# Refining a nanobody against a bacterial secretion activator protein

Target, secretion activator protein: MNFEQAIEHVLSSEGGFTMDADDPGNWTGGKKGKGILHGTKFGISAASYPGLNIKNLSRPEAIQIYKRDFWDKYKVDTLPSQIRLHFFDVCVNSGISRAVKILQRSLGVTADGDFGPVTVKNLSKANVWKYARERSDFYINHVKLYPVKQKYLAGWIGRVLDVTENSF

Starting nanobody binder, numbered sequentially: ELQLVESGGGLVQAGGSLTVSCAASGFNRYAYLAGWSRQAPGKERELVAAIFWGGTTEYADTVKGRFTISRDNAKNTLYLQMNSLKPEDTAMYYCAKSTLRIDGSFSYWGQGTQVTVSG

Computed backbone of the complex, before any changes:
Amino acid sequence: MNFEQAIEHVLSSEGGFTMDADDPGNWTGGKKGKGILHGTKFGISAASYPGLNIKNLSRPEAIQIYKRDFWDKYKVDTLPSQIRLHFFDVCVNSGISRAVKILQRSLGVTADGDFGPVTVKNLSKANVWKYARERSDFYINHVKLYPVKQKYLAGWIGRVLDVTENSF
Amino acid sequence: ELQLVESGGGLVQAGGSLTVSCAASGFNRYAYLAGWSRQAPGKERELVAAIFWGGTTEYADTVKGRFTISRDNAKNTLYLQMNSLKPEDTAMYYCAKSTLRIDGSFSYWGQGTQVTVSG
């Protein structure tokens, strides 16, 4: 699994430009009504990139953002190949701290969100099915904390299955 | 890449019926078409109908009993059957998919299809 394969999978579920005012991600302040409604394009959100011209973002520019700010920044190429797509997808959809915690739980080490020496030492235990299980558990527990998000759970679990299928 | 294409809009007399549809191209089996929104000139978009994974539906009070949302998974197509149309139903109609992002609640929107109710 290399970046070119992974980015195509991540972008396959992302579309063009959206300006939905009810999505907190479309606001530069990260909350409905906070900052400016700049939208999301190719999965690149105003909340994450408040100074970026989202409307005019090209697909190649979006790919460069994903490579620089996720794949290279979090050294996804150093991970066991079978978990790279899951890890990258969680970084994009839920953030780096969650991606690391899910990895750590799947390795049986303390899930502190810090990719440190204990995590590195245990990477040989990496298993795509253990990662998928822990990612699913994260979504299930997230809905327990935020019941209004129950309507997304089936889609989130479907994504876990899709990513798992494409990790081989 | 996933694209949503709405169609079936048009001009209809008050009291008439119309079906709009939304087809997904580039659709993978886990991108769930989830609902219909509409936007009248000068107004905010409003969600008018939603369909959940298990087939349960929800409707805005303004359309309840008149509109029916349905989904054909074999064709990757979402439908909105609109009956007893009123001039107030005049709007651009947009379909949406469920979000994959943990901190967003959203929906990818297509270009929309115009429904105009006269009389």

All structures are computed rather than measured, and each reported effect rests on a score for the predicted interface.

## Step 1: R101L/I102H/D103L

In the binder's CDR3 loop, Ile102 nestles against the target's Phe138, Tyr139, His142 and Trp156, while Arg101 and Asp103 make only glancing contacts. The variant ranks worse than the start and has no reliable pose. Polar histidine may suit the aromatic pocket poorly, though the swaps cannot be judged separately.

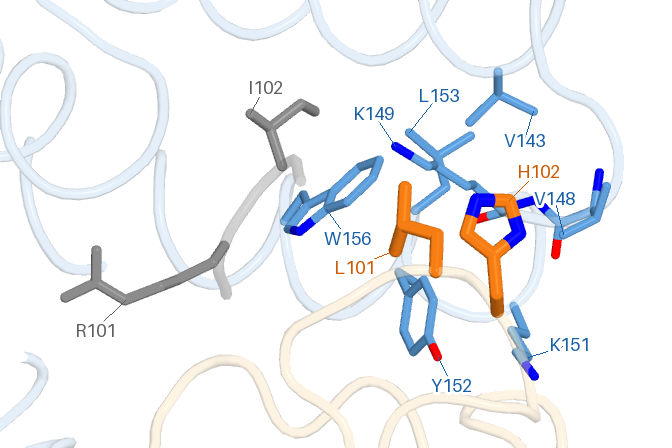
R101L/I102H laid onto the earlier pose near target Lys149, Tyr152 and Trp156, with old side chains gray, new ones orange and target residues blue. In every panel, a dashed line is a polar contact in that particular model; the description keeps to bonds found in a majority of the models.

## Step 2: Y30T/D103Q/F106A

Tyr30 in CDR1 lies against target Gly158, Leu161 and Asp162; the binder's Asp103 and Phe106 only brush the surface. The predicted effect is negative. With the pose uncertain, losing two aromatic rings is only a possible cause.

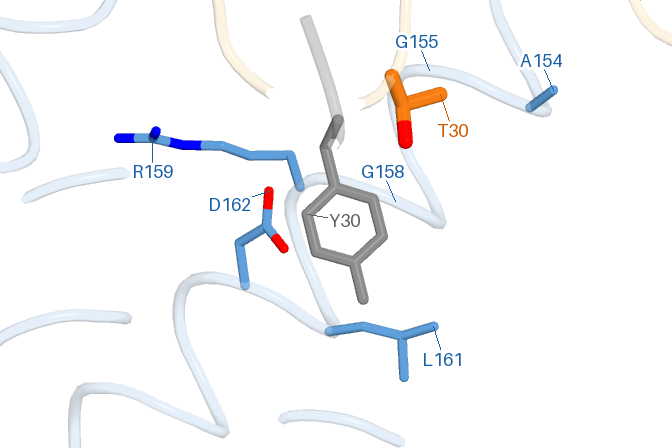
Y30T near target Gly158, Leu161 and Asp162.

## Step 3: L100S/S105V/F106N

In CDR3, Leu100 and Ser105 hydrogen-bond through their backbones to target Trp156 and Tyr152, respectively, and Phe106 grazes target Asp20. The ranking is about unchanged, so the start remains the running best. No dependable pose emerges, but these side chains seem dispensable at this stage.

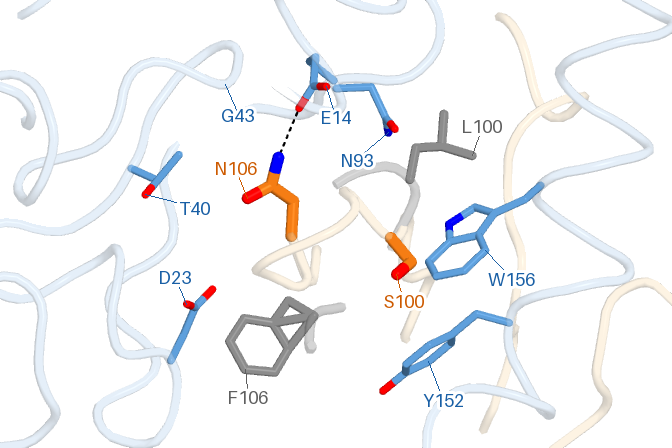
L100S/F106N near target Asp23, Tyr152 and Trp156.

## Step 4: Y30H/G104D/S105G

These swaps replace the binder's Tyr30 beside target Leu161, Ser105 beside target Tyr152, and Gly104, which has no regular partner. The result is inferior by the score. It cannot be placed confidently, leaving the cause open.

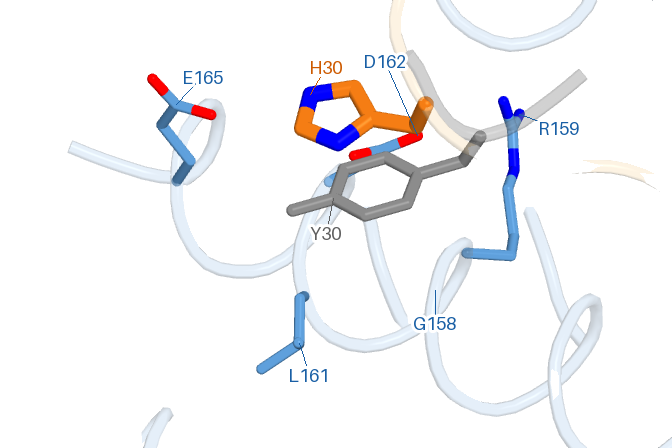
Y30H near target Leu161, Asp162 and Glu165.

## Step 5: N28T/R101H

Asn28 in CDR1 lightly touches target Ser13 and Asp162, and Arg101 skims target Val92 and Asn93. The pair is predicted to destabilize the complex. Its pose is unresolved, but arginine's reach or charge may matter.

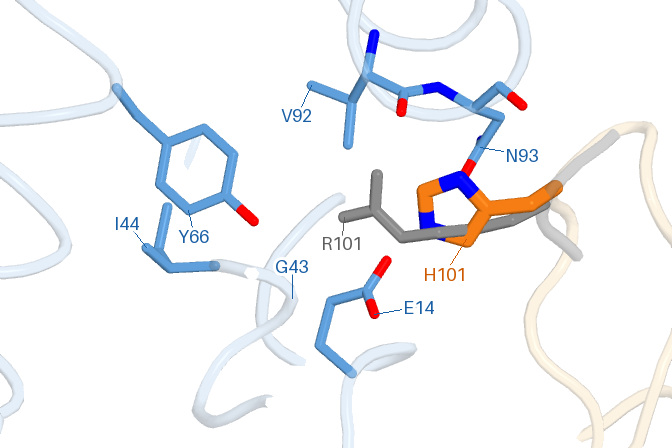
R101H near target Glu14, Val92 and Asn93.

## Step 6: K97R/R101T/G104L

Lys97 in CDR3 hydrogen-bonds to the backbone of target Ser13, whereas binder Arg101 makes slight contact and Gly104 nothing steady. This combination ranks worse. Without a trustworthy pose, contacts cannot explain why.

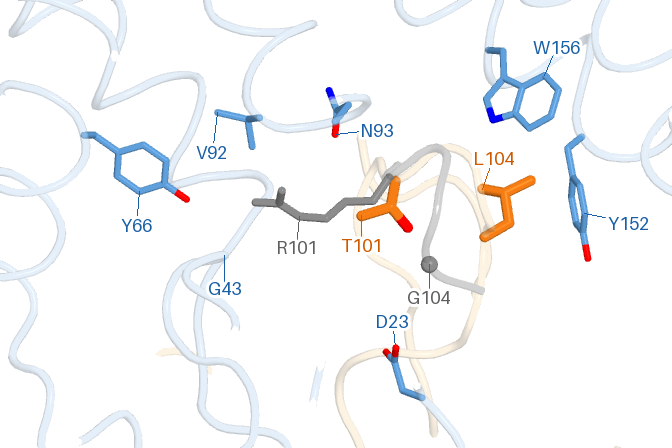
R101T/G104L near target Asn93, Tyr152 and Trp156.

## Step 7: A31K/L33D

Neither Ala31 nor Leu33, both in CDR1, contacts the target consistently. The variant is far superior by the score and becomes the running best.

Lys31 forms a salt bridge with target Asp162, and Asp33 sits at the edge of target Lys151. The pose shifts: binder Arg101 gains a salt bridge to target Glu14, while binder Phe52 and Glu58 settle against target Tyr152 and Lys151, respectively. The binder's Tyr30 loses some packing and its Ile102 a backbone hydrogen bond. Complementary charges plausibly favor the new placement, although neither swap is tested alone.

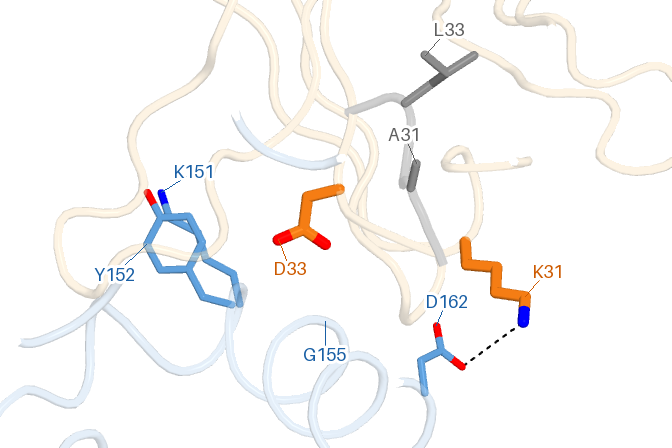
A31K/L33D, with the old binder laid onto the new pose, near target Lys151, Tyr152 and Asp162.

## Step 8: Y32F/T99G/R101N

Tyr32 in CDR1 hydrogen-bonds to target Asp162, while binder Thr99 brushes target Glu14 and binder Arg101 pairs with it. The predicted effect is strongly negative. The pose is uncertain, but removing a bonding hydroxyl and a paired charge is a likely cost.

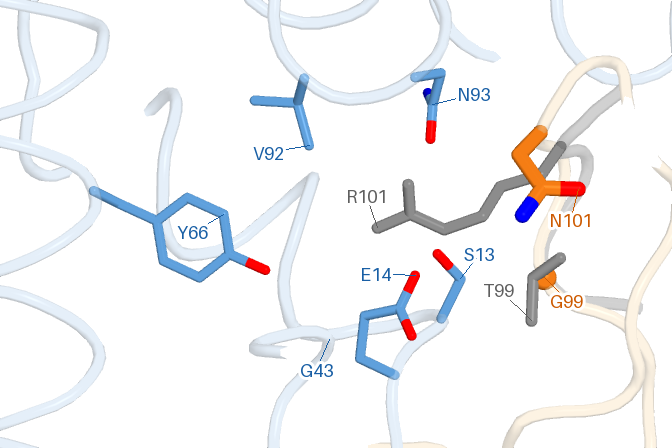
T99G/R101N near target Ser13, Glu14 and Asn93.

## Step 9: R101D/S107E

Besides its salt bridge, binder Arg101 bonds to the backbone of target Val92; Ser107 in CDR3 bonds to that of target Ser13. The design ranks far worse and has no settled pose. Both new carboxylates may be repelled by target Glu14.

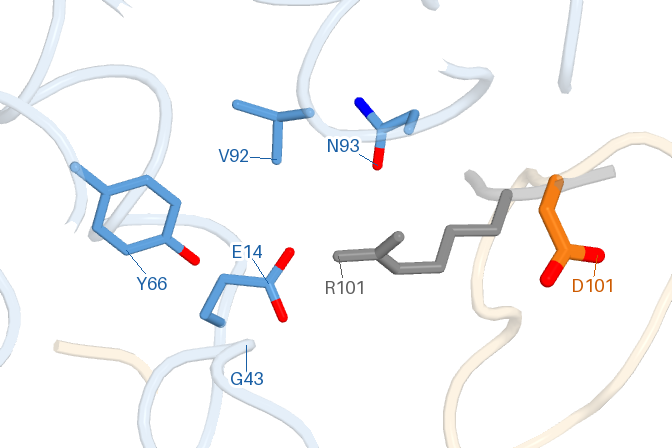
R101D near target Glu14, Val92 and Asn93.

## Step 10: I102L/S105R

Binder Ile102 occupies the aromatic pocket, and Ser105 now lacks a steady partner. The swaps are predicted to stabilize the complex, and both are carried forward.

Leu102 keeps the same pocket contacts. Arg105 reaches an acidic target loop, bonding to the backbone of Asp22 and resting against Asp23. The pose shifts again, and binder Arg101 loses its salt bridge. The added loop contacts may explain the gain, though leucine could also fit better.

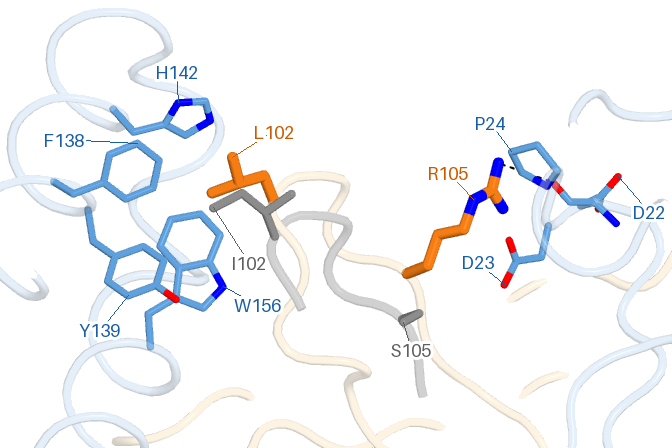
I102L/S105R near target Asp22, Asp23, Phe138 and Trp156.

## Step 11: D33S/E58A/D103T

Glu58 in CDR2 forms a salt bridge with target Lys151, while binder Asp33 and Asp103 graze target Lys151 and Lys149, respectively. The variant is far inferior by the score and cannot be placed reliably. Stripping three acids from beside these lysines probably spoils the charge match.

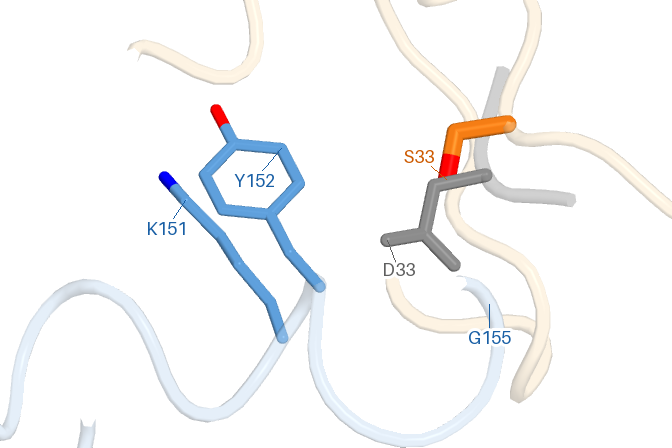
D33S near target Lys151, Tyr152 and Gly155.

## Step 12: W53A/T99N/S107R

Trp53 in CDR2 covers target Ala154 and Gly155; binder Thr99 and Ser107 have no persistent contacts. The design ranks better and becomes the running best.

Ala53 still touches target Ala154. Asn99 hydrogen-bonds to target Glu14, which regains its salt bridge with binder Arg101. Arg107 pairs with target Asp23 and bonds through its backbone to target Thr18. These polar gains seem to outweigh any cost of losing the large ring.

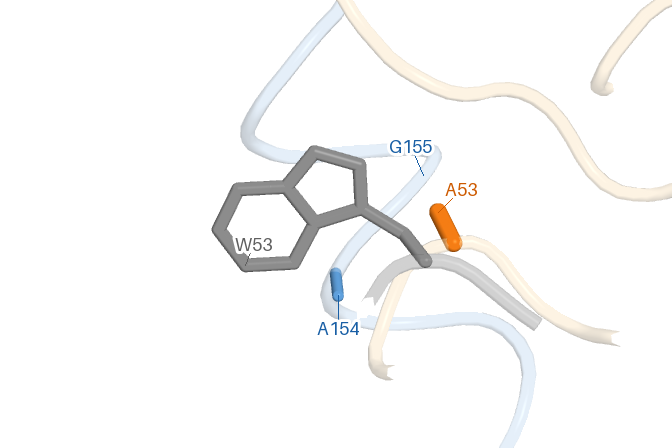
W53A near target Ala154 and Gly155.

## Step 13: Y30F/F52R

Binder Tyr30 leans on target Asp162, and Phe52 in CDR2 on target Lys151 and Tyr152. The predicted effect is roughly neutral, and neither swap is kept. Phe30 loses its contact, while Arg52 preserves the packing but brings a like charge near target Lys151. New contacts elsewhere, including a bond from binder Trp109 to target Asp20, may compensate.

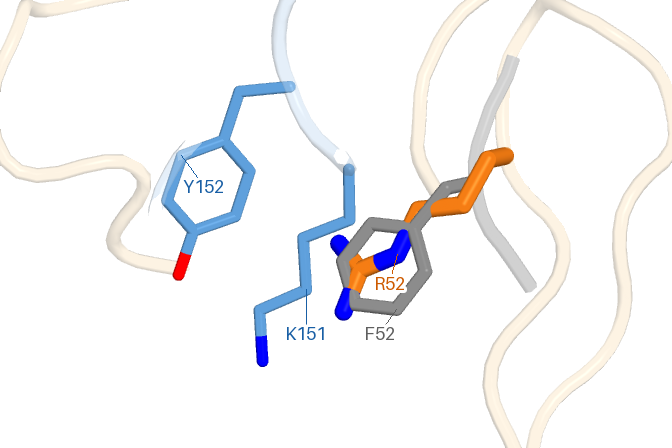
F52R near target Lys151 and Tyr152.

## Step 14: F52Y/R105G

Binder Phe52 rests against target Lys151 and Tyr152, and Arg105 now has a salt bridge to target Asp23. The pair is predicted to destabilize the complex. Tyr52 keeps the same partners, but Gly105 releases the acidic loop, and binder Asn99 loses target Glu14. The missing arginine is therefore the likelier cause.

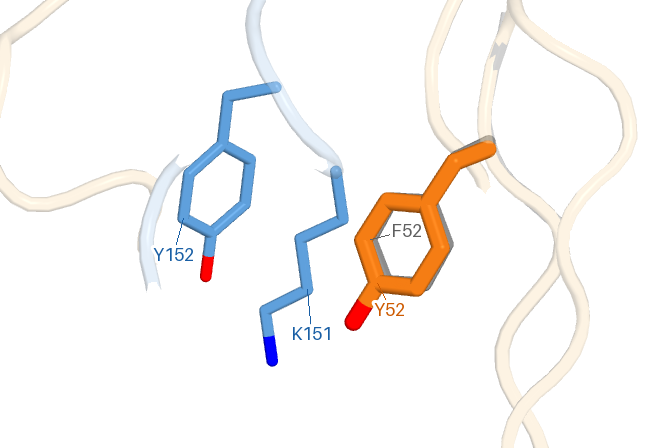
F52Y near target Lys151 and Tyr152.

## Step 15: F52K/L102V

Binder Phe52, against target Lys151 and Tyr152, changes together with Leu102 in the aromatic pocket. The variant ranks far worse. Lys52 loses target Tyr152, and the shorter Val102 no longer reaches target Tyr139. Since a design with arginine at 52 is tolerated, lost packing seems a better explanation than charge alone.

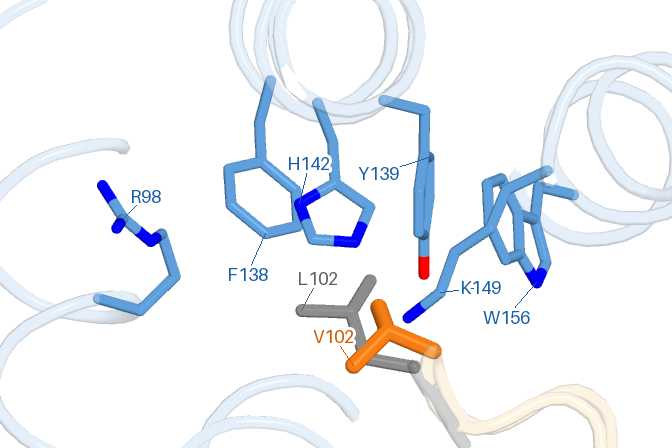
L102V near target Phe138, Tyr139, His142 and Trp156.

## Step 16: N99R/G104V

Binder Asn99 hydrogen-bonds to target Glu14, and Gly104 just reaches target Tyr152. The result is inferior by the score. Arg99 forms a salt bridge with target Glu14 and Val104 meets target Tyr152 and Trp156, but the binder's Arg101 loses its bridge and its Leu100 a backbone bond. The larger side chains appear to displace existing interactions.

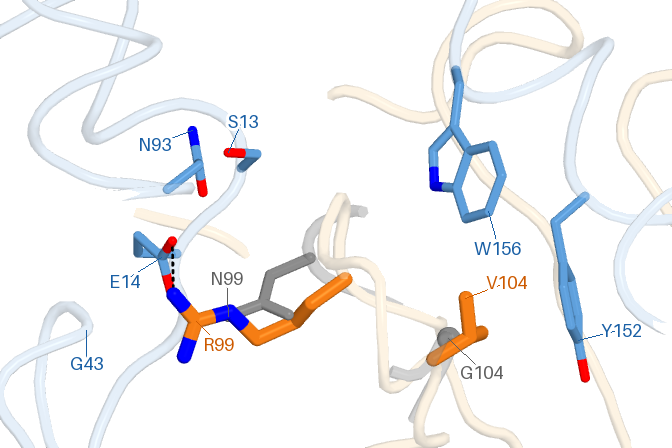
N99R/G104V near target Glu14, Tyr152 and Trp156.

## Step 17: R29S/R107N

Arg29 in CDR1 forms salt bridges with target Asp162 and Glu165, as binder Arg107 does with target Asp23. The predicted effect is negative. Ser29 has no steady contact and Asn107 only faint ones, so the lost charge pairs are the probable reason.

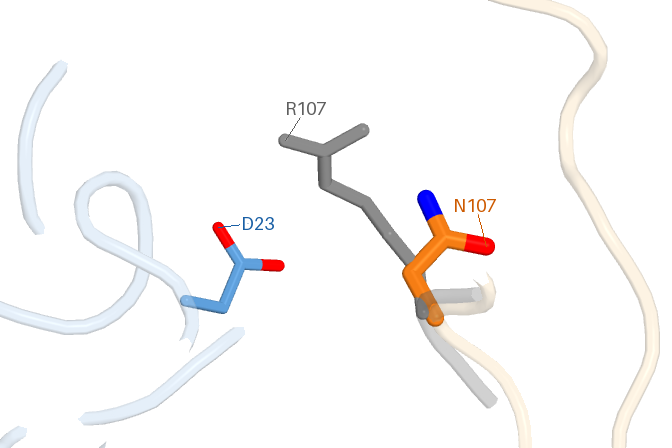
R107N near target Asp23.

## What this target wants

The best design comes from step 12, carries A31K/L33D/W53A/T99N/I102L/S105R/S107R, and ranks far better than the start, with a confidently predicted interface.

Final sequence: ELQLVESGGGLVQAGGSLTVSCAASGFNRYKYDAGWSRQAPGKERELVAAIFAGGTTEYADTVKGRFTISRDNAKNTLYLQMNSLKPEDTAMYYCAKSNLRLDGRFRYWGQGTQVTVSG

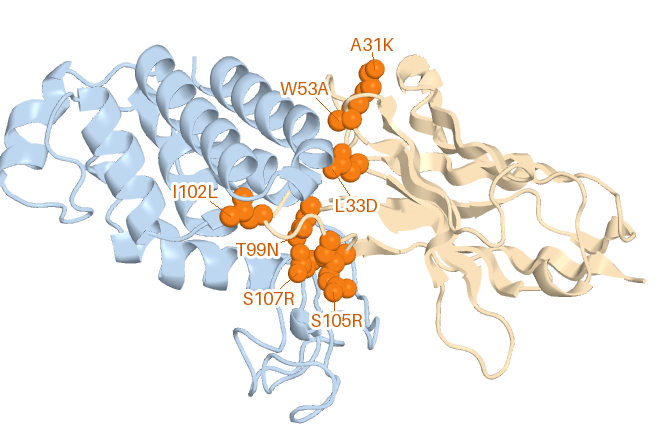
The final complex, with the target pale blue, the binder pale orange and side chains that differ from the start as orange spheres.

Because swaps always come in groups, individual preferences are inferences. The predictions favor a CDR3 with leucine at 102 filling the target's aromatic pocket, Asn99 and Arg101 sharing target Glu14, and arginines at 105 and 107 facing target Asp23.

Around that core, they favor binder Arg29 opposite target Asp162 and Glu165, and an acid at 58 and a large side chain at 52 against target Lys151. The binder's Lys31/Asp33 pair brings the one large gain, although neither is a main contact in the final model.

The predictions argue against replacing binder Arg101, shortening 102 or making it polar, and adding bulk at 99 and 104 together. They also disfavor placing acids near target Glu14 or removing those beside target Lys149 and Lys151.